The target is the predicted transcriptional regulator YdeE from Alkalibacterium.

Target sequence: MEYRIVEREAVTLLARVDQFPSEAITDPEKVSYTIPDFWKKSMESGVMQVLEKHAATSDIYGACTPISQEKGTFEFGIGVRHDGSGIPDGYQLWTISSPQWAVFKCIGTDPSSVSETWDMINREFEEQSGYKMLEETDYEFYPEEKEANVFCELWVPVEKQPN

Starting nanobody, numbered sequentially rather than by an antibody scheme: QVQLVESGGGLVQAGGSLRLSCAASGRFASLYDMGWFRQAPGKEREFVAAIIRSGGSTYYADSVKGRFTISRDNAKNTVYLQMNSLKPEDTAVYYCAAYFPLFGPPYDDSGVVYWGQGTQVTVSS

A model of the two together, with the target as the first chain:
């Protein structure tokens, strides 16, 4: 499994956010409204046009909070790095940070590469790398400069283990 | 704001060729997969061709495979549709479309973020 370790300053996103039952990740066949449905509805309703007006960079983020065990839910946000301008109605600021990030390339041309990459990460990463994945917000990263056959990057918050 | 500007439409005899261009401008122009849709009078708008933002993969409607070729110049943020062996059935307004990459194949109009104004292609019999 290939990955890189990155240190990065906190990023503040302007985001369109929705809340999902934990089953949207753990058993998506049981839900009628999925994260892909949220992306599609958001694009159809003009979310990208709004985000672009307030963006500091041309990169897109799909950020996912950890599941709240108490509530059985998580949040997903479609966002851009905020340029410090106003906050449009229906949008919010998310500040995302970690001491370190493990960055994985999702190889392929379609969204199935994301779930395939997560399956590999969950199966192999902690046992092979010497890092622990933190229960903090992770994100899909869609950079302005796209690498061929890379659908997106996964940025996973991590901490180096003693040993 | 992304702006899409089409050119190259016009009148052509059946069996002829046209090349459509779509110049994409704006800060986010390089983010999108690009493609072409068309709408004939009295019909629903239909997919014609798409190319991913990296330029590697192309997709075509069955009705145009082998006759149309889509290509992309990322340095210019311009997409081209080479239309050969044109038929009267290809007569339509052709729209350039910018597509968010998450909505890869099959392409339909629900994933389009930006549309061009359209260019008329008329194929006379």
């Amino acid at each position: 499994m290939e990955y890189r370790i990155v240190e990065r300053e906190a990023v503040t996103l302007l985001a369109r956010v929705d809340q999902f039952p934990s089953e949207a990740i753990t058993d998506p066949e049981k839900v009628s409204y999925t994260i892909p449905d949220f992306w599609k509805k958001s694009m159809e309703s003009g979310v990208m046009q709004v985000l672009e007006k307030h963006a500091a960079t041309s990169d897109i983020y799909g950020a996912c909070t950890p599941i709240s065990q108490e509530k059985g839910t998580f949040e997903f946000g479609i966002g851009v790095r905020h340029d410090g301008s106003g906050i449009p109605d229906g949008y919010q600021l998310w500040t995302i940070s970690s001491p370190q990030w493990a960055v994985f390339k999702c190889i392929g041309t379609d969204p199935s590469s994301v779930s395939e990459t997560w399956d590999m990460i969950n199966r192999e990463f902690e046992e092979q790398s010497g890092y622990k994945m933190l229960e903090e917000t992770d994100y899909e990263f869609y950079p302005e400069e796209k690498e061929a056959n890379v659908f997106c990057e996964l940025w996973v918050p991590v901490e180096k283990q003693p040993n | 704001q992304v702006q899409l500007v089409e050119s190259g439409g016009g009148l052509v005899q059946a069996g002829g060729s046209l090349r459509l261009s779509c110049a994409a401008s704006g800060r986010f122009a390089s983010l999108y997969d690009m493609g072409w849709f068309r709408q004939a009078p009295g019909k629903e708008r239909e997919f014609v061709a798409a190319i991913i933002r990296s330029g590697g993969s192309t997709y075509y409607a069955d009705s145009v495979k082998g006759r149309f070729t889509i290509s992309r110049d990322n340095a210019k943020n311009t997409v081209y549709l080479q239309m050969n062996s044109l038929k009267p059935e290809d007569t339509a307004v052709y729209y350039c479309a910018a597509y968010f990459p998450l909505f890869g194949p099959p392409y339909d109009d629900s994933g389009v973020v930006y549309w061009g104004q359209g260019t008329q292609v008329t194929v006379s019999s």

Every structure and binding outcome here is a prediction from a modelled interface, not a measurement.

## Trial 1: Position 28

The short version for tyrosine in place of the binder's Phe28, in CDR1: likely much worse binding. Phenylalanine rests against the target's Glu52, Ala55 and Ser58. The added hydroxyl may be hard to accommodate there, but the variant yields no reliable structure to check.

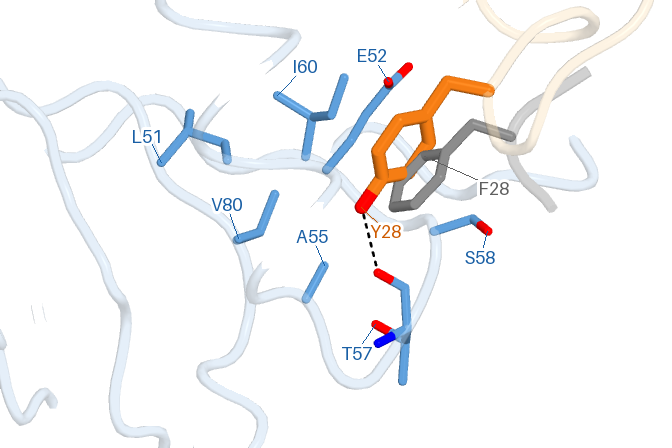
Tyrosine (orange) in place of Phe28 (gray), with target residues in blue, including Glu52, Ala55 and Ser58. The close-ups each come from a single predicted structure, whose polar contacts are dashed; the description keeps to bonds found in a majority of the models.

## Trial 2: Position 31

With asparagine in place of Leu31, in CDR1, interaction with the target is predicted to be favoured. Leucine simply leans on target Ile60. Asparagine keeps that contact and adds a hydrogen bond to the backbone of target Ser58, a plausible source of the gain. Nearby, binder Phe28 picks up target Met48 and Val80. This variant becomes the working design.

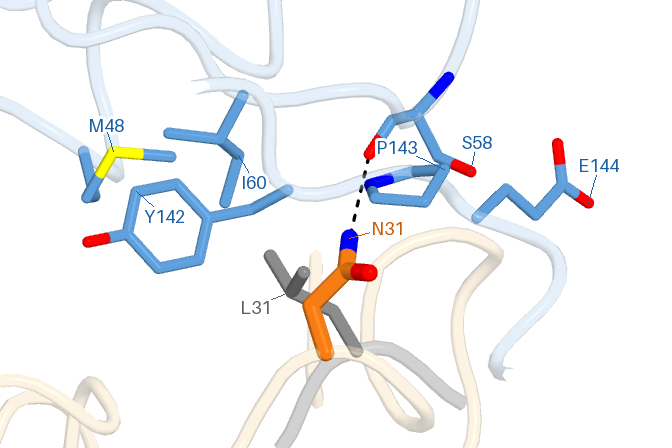
Asparagine in place of Leu31, near target Ser58 and Ile60.

## Trial 3: Positions 32 and 102

Next to the working design, a variant with lysine in place of Tyr32 (CDR1) and tyrosine in place of Leu102 (CDR3) is predicted to bind far worse. Lysine turns a hydrogen bond with target Glu52 into a salt bridge. Tyr102 keeps leucine's contacts with target Trp39, Tyr142 and Phe151 and adds Pro111. However, the binder shifts, and its Phe28 loses target Met48, Ile60 and Val80. That hydrophobic loss may outweigh the new charge pair.

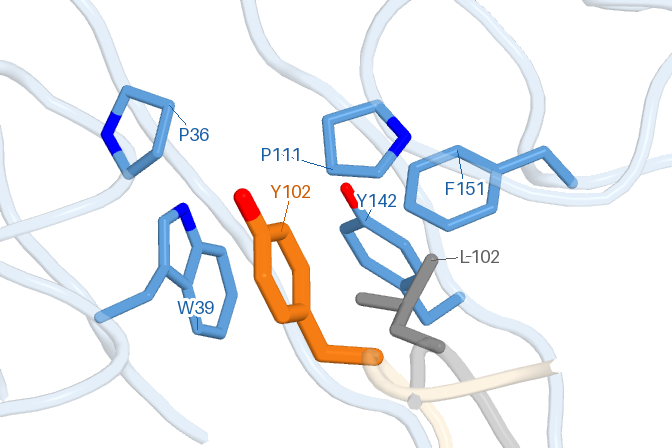
Tyrosine in place of Leu102, near target Trp39, Pro111 and Tyr142, with the old binder overlaid on the new pose.

## Trial 4: Positions 30, 102 and 113

If we introduce tyrosine in place of Ser30, valine in place of Leu102 and isoleucine in place of Val113, we can expect tighter binding. In CDR1, residue 30 still only grazes target Glu144 and Lys146. In CDR3, Val102 keeps the same aromatic partners, while Ile113 retains target Met43 and Met48 and a backbone hydrogen bond to Gln49.

Binder Asn31 gains a hydrogen bond to the backbone of target Tyr142. The fit may be subtly better, though no single swap can take credit. All three carry forward.

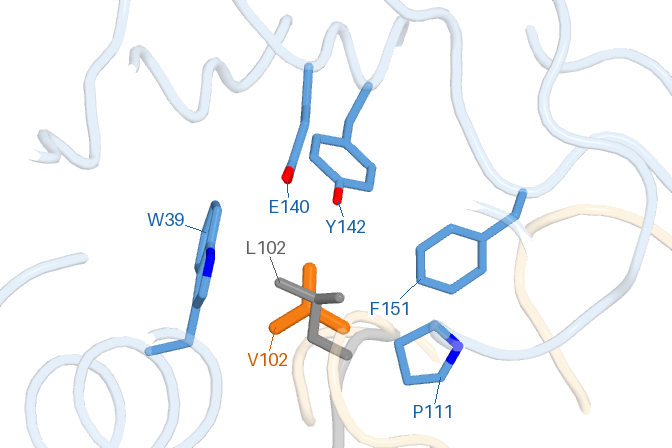
Valine in place of Leu102, near target Trp39, Tyr142 and Phe151.

## Trial 5: Positions 54 and 100

This variant puts asparagine in place of Ser54 (CDR2) and valine in place of Phe100 (CDR3). Against the working design, it is the stronger predicted binder. Residue 54 gives up a backbone hydrogen bond with target Asn149. Where phenylalanine reaches target Trp39, Met43, Ile60 and Tyr142, valine touches just Met43 and Met48.

The smaller side chain may let its neighbours settle in, since binder Tyr32 now meets target Met48 and binder Pro101 meets target Ile60. Both swaps stay.

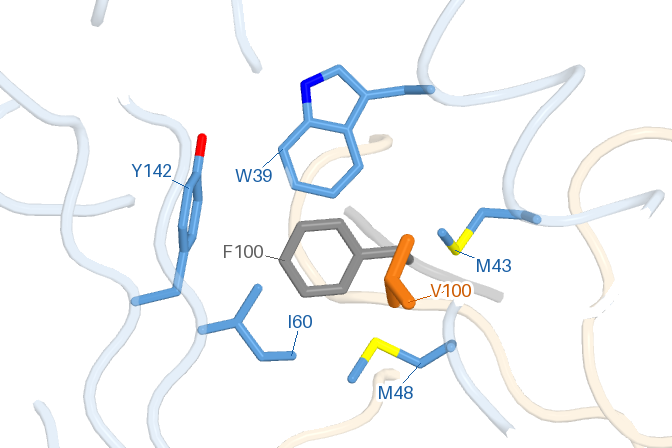
Valine in place of Phe100, near target Met43 and Met48.

## Trial 6: Position 100

The short version for phenylalanine in place of Val100: likely worse binding. The ring recovers its old contacts, but binder Asn31 loses target Glu144 and its hydrogen bond to the Tyr142 backbone. This reversal isolates valine as the preferred residue, perhaps because bulk here disturbs CDR1.

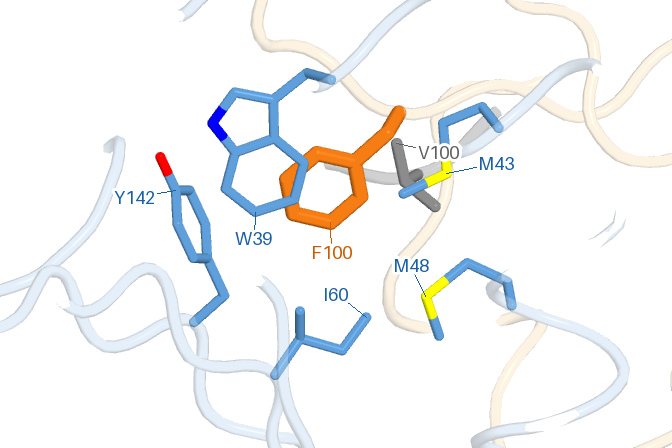
Phenylalanine in place of Val100, near target Trp39, Ile60 and Tyr142.

## Trial 7: Positions 100, 108 and 111

With phenylalanine in place of Val100, glutamate in place of Asp108 and valine in place of Gly111, all in CDR3, interaction is predicted to be strongly disfavoured. Previously without steady partners, residues 108 and 111 both reach target Lys40, by a salt bridge and by packing respectively. Phe100 also spreads widely. Yet binder Phe28 loses target Met48, Thr57 and Val80, which may matter more.

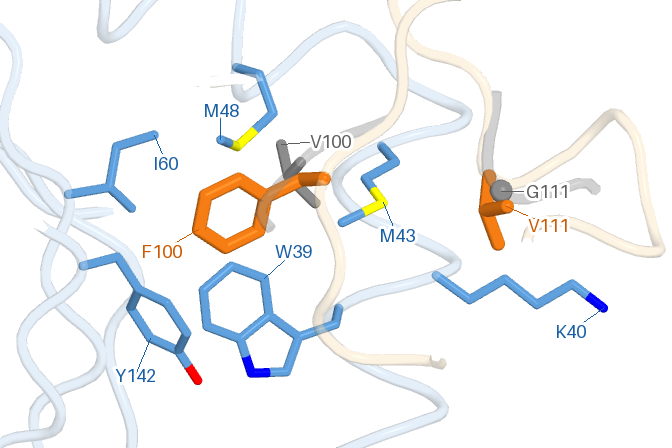
Phenylalanine in place of Val100 and valine in place of Gly111, near target Trp39, Lys40 and Met43.

## Trial 8: Positions 32, 110 and 114

Next to the working design, a variant with aspartate in place of Tyr32, phenylalanine in place of Ser110 and leucine in place of Tyr114 is predicted to bind far worse. No dependable structure emerges. In CDR3, Ser110 only skims target Lys40 and Glu44, but Tyr114 joins Tyr32 in hydrogen bonding to target Glu52. Removing both donors and setting a negative charge near that glutamate is probably costly.

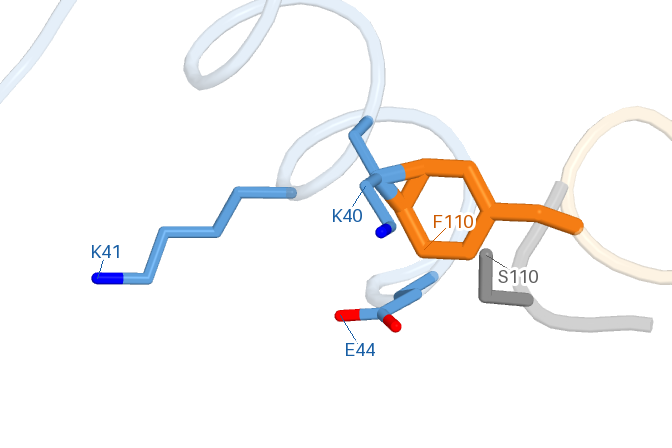
Phenylalanine in place of Ser110, near target Lys40, Lys41 and Glu44.

## Trial 9: Position 108

If we introduce only glutamate in place of Asp108, we can expect roughly steady binding. Aspartate has no lasting partner, and the longer glutamate just brushes target Lys40. On its own, this swap does not reproduce the drop in trial 7. The working design keeps Asp108.

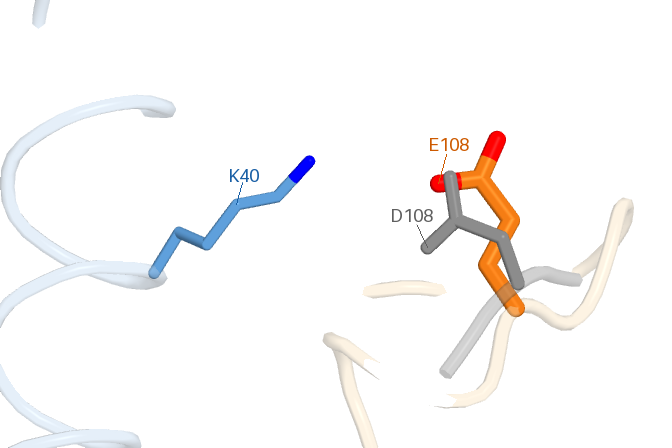
Glutamate in place of Asp108, near target Lys40.

## Trial 10: Position 101

Built from the working design, this variant has leucine in place of Pro101, in CDR3. It is predicted to be much the weaker binder. Proline nestles against target Ile60 and Tyr142, whereas leucine makes only glancing contact with Phe151. Binder Phe28 and Asn31 also lose contacts, suggesting that proline's rigid ring holds a loop shape that its neighbours rely on.

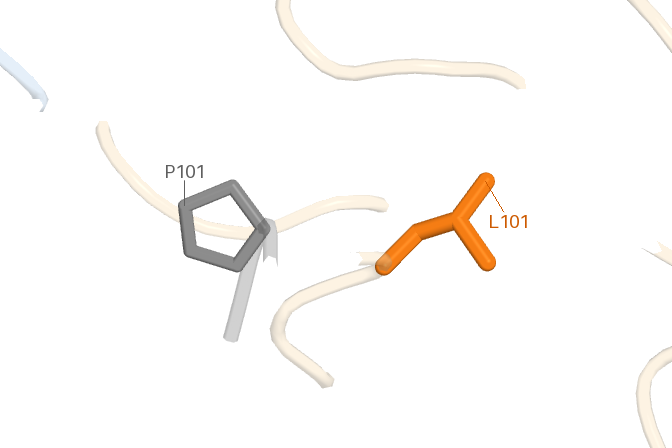
Leucine in place of Pro101, with the old binder overlaid on the new pose and no target residue close enough to draw.

## Trial 11: Positions 31, 54 and 102

The short version for leucine in place of Asn31, serine in place of Asn54 and leucine in place of Val102: likely much worse binding. Ser54 stays peripheral and Leu102 adds target Phe151, but Leu31 cannot make asparagine's hydrogen bonds to the target backbone at Ser58 and Tyr142. Losing those anchors may be why the binder shifts.

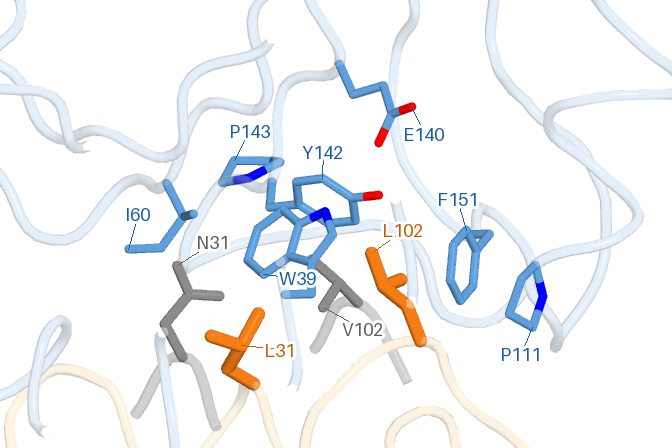
Leucines in place of Val102 and Asn31, near target Trp39, Ile60 and Tyr142.

## Trial 12: Positions 54, 102 and 104

With serine in place of Asn54, leucine in place of Val102 and leucine in place of Gly104, interaction is expected to be strongly disfavoured. In CDR3, Gly104 lies lightly against target Thr109, Asp110 and Pro111. Leucine might crowd that spot or restrict the loop, but without a trustworthy structure or an isolated swap, the cause stays open.

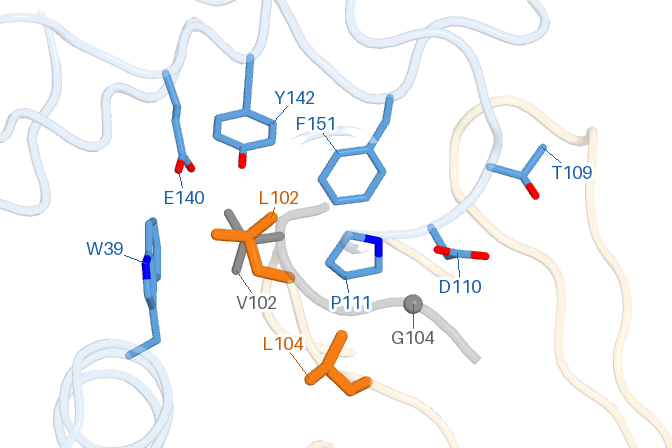
Leucines in place of Val102 and Gly104, near target Trp39, Thr109 and Pro111.

## Trial 13: Positions 28 and 100

Compared with the working design, a variant with tyrosine in place of Phe28 and leucine in place of Val100 is predicted to bind far worse. Leu100 keeps both target methionines. Tyr28 hydrogen bonds to the backbone of target Thr57 but lets go of Met48, Ala55 and Val80. Together with trial 1, this suggests that the hydrophobic patch suits a ring without a hydroxyl.

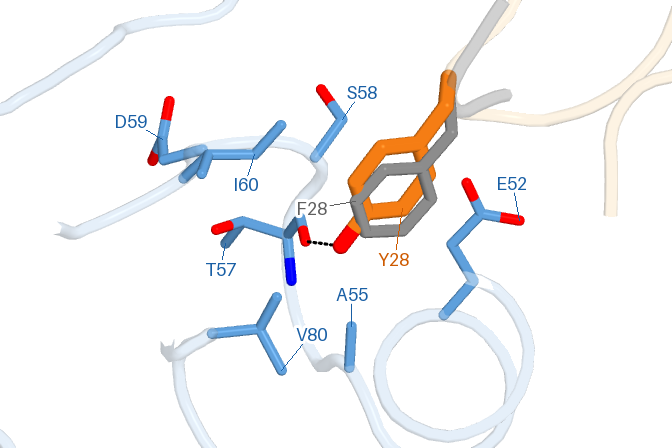
Tyrosine in place of Phe28, near target Glu52, Thr57 and Val80.

## Trial 14: Position 54

If we introduce threonine in place of Asn54, modelled binding holds about steady. Asparagine hovers at the edge of the target's Glu144 to Lys146 loop, while threonine settles against Lys146. The extra contact brings no clear benefit, so Asn54 stays.

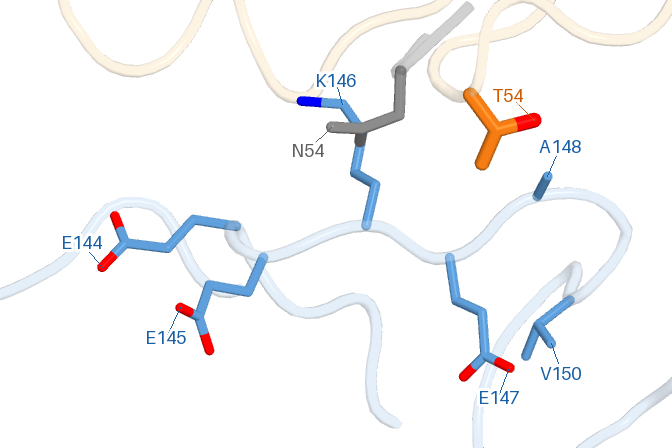
Threonine in place of Asn54, near target Glu144, Glu145 and Lys146.

## Trial 15: Positions 30 and 108

This variant carries serine in place of Tyr30 and glutamate in place of Asp108. Its predicted binding is neither clearly stronger nor weaker. Either residue at 30 merely grazes target Glu144. Glu108 forms a salt bridge with target Lys40, which may earn little because water competes for exposed charges. Neither swap is kept.

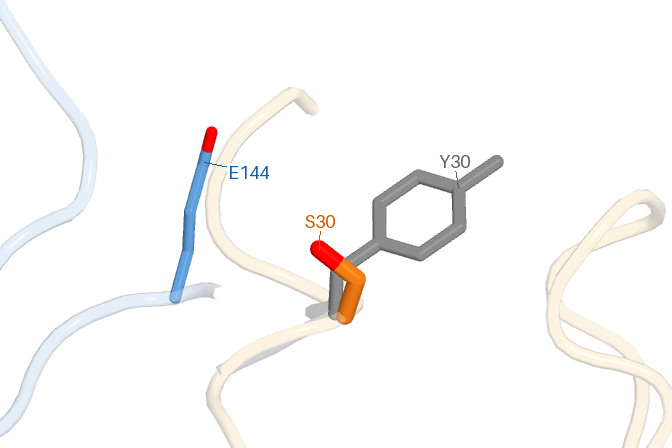
Serine in place of Tyr30, near target Glu144.

## Trial 16: Positions 30, 102 and 103

The short version for arginine in place of Tyr30, tryptophan in place of Val102 and glutamine in place of Phe103: likely worse binding. Arg30 remains marginal, and Trp102 extends to target Met48 and Ile60. But where Phe103 covers Trp39, Lys40 and Met43 on a target helix, polar glutamine leaves that surface, a loss the tryptophan may be unable to offset.

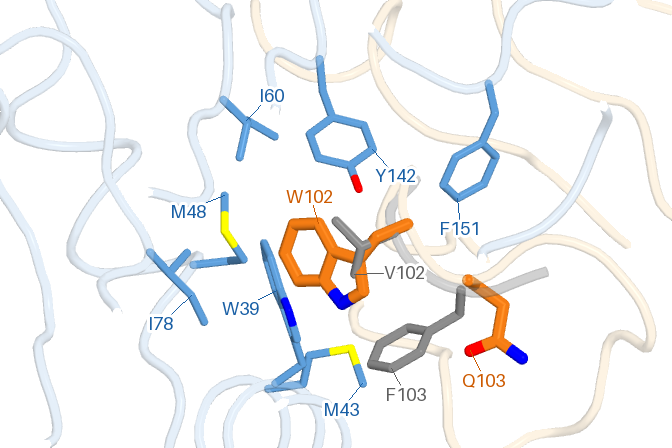
Tryptophan in place of Val102 and glutamine in place of Phe103, near target Trp39, Met43 and Tyr142.

## Trial 17: Positions 31, 54 and 100

With leucine in place of Asn31, threonine in place of Asn54 and phenylalanine in place of Val100, interaction is predicted to be heavily disfavoured. Leu31 trades hydrogen bonds for packing against target Ile60 and Tyr142, and Thr54 hardly engages. The binder shifts, with Phe100 now on target Pro36, Trp39, Lys40 and Met43. The result fits the preferences seen in trials 2 and 6.

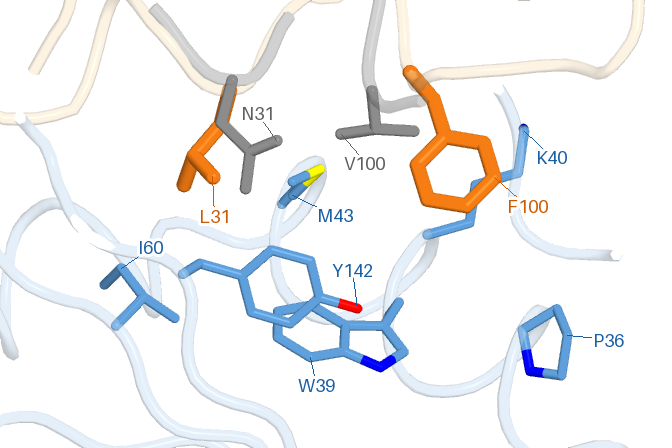
Leucine in place of Asn31 and phenylalanine in place of Val100, near target Trp39 and Ile60, with the old binder overlaid on the new pose.

## Trial 18: Position 32

Next to the working design, a variant with histidine in place of Tyr32 is predicted to bind far worse. Histidine preserves the hydrogen bond to target Glu52 but loses Met48, and binder Phe28 comes away from target Met48, Glu52 and Val80. Tyrosine's larger ring seems to support the surrounding packing.

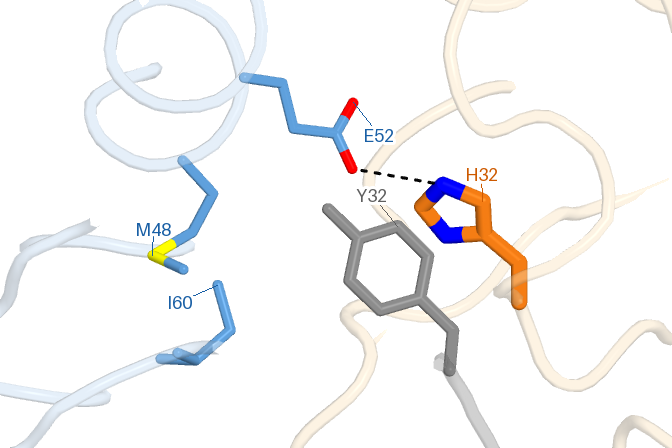
Histidine in place of Tyr32, near target Met48, Glu52 and Ile60.

## What this target wants

The best design comes from trial 5 and is predicted to bind far better than the start, with a confidently modelled interface. It carries Tyr30, Asn31, Asn54, Val100, Val102 and Ile113.

Final sequence: QVQLVESGGGLVQAGGSLRLSCAASGRFAYNYDMGWFRQAPGKEREFVAAIIRNGGSTYYADSVKGRFTISRDNAKNTVYLQMNSLKPEDTAVYYCAAYVPVFGPPYDDSGVIYWGQGTQVTVSS

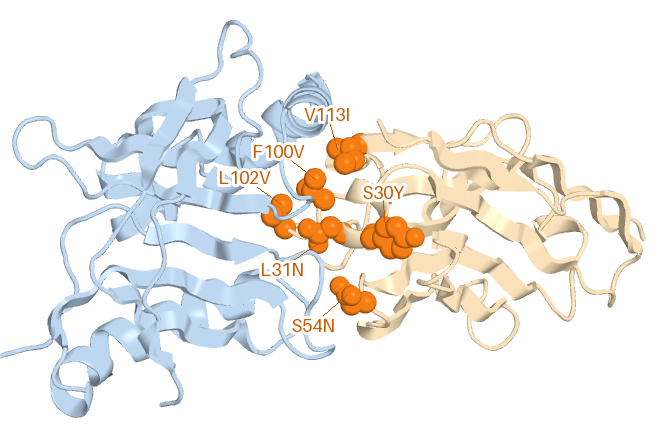
The final complex, with the target pale blue, the binder pale orange and side chains that differ from the start as orange spheres.

In the binder's CDR1, the predictions favour phenylalanine at 28 against target Met48 and Val80, asparagine at 31 to hydrogen bond with the target backbone, and tyrosine at 32 to reach both target Met48 and Glu52.

In CDR3, they favour compact valine at 100, proline at 101 and hydrophobic side chains at 102, 103 and 113, together covering the target's Trp39, Met43, Met48, Ile60 and Tyr142. Binder Tyr114 adds a hydrogen bond to target Glu52, although positions 102, 103, 113 and 114 are never tested alone. Binder positions 30, 54 and 108 look more forgiving.

The swaps to avoid are tyrosine at 28, leucine at 31 or 101, histidine at 32 and phenylalanine at 100. More broadly, the predictions do not reward new salt bridges or extra packing when they come with a loosened grip at the binder's Phe28 and Asn31.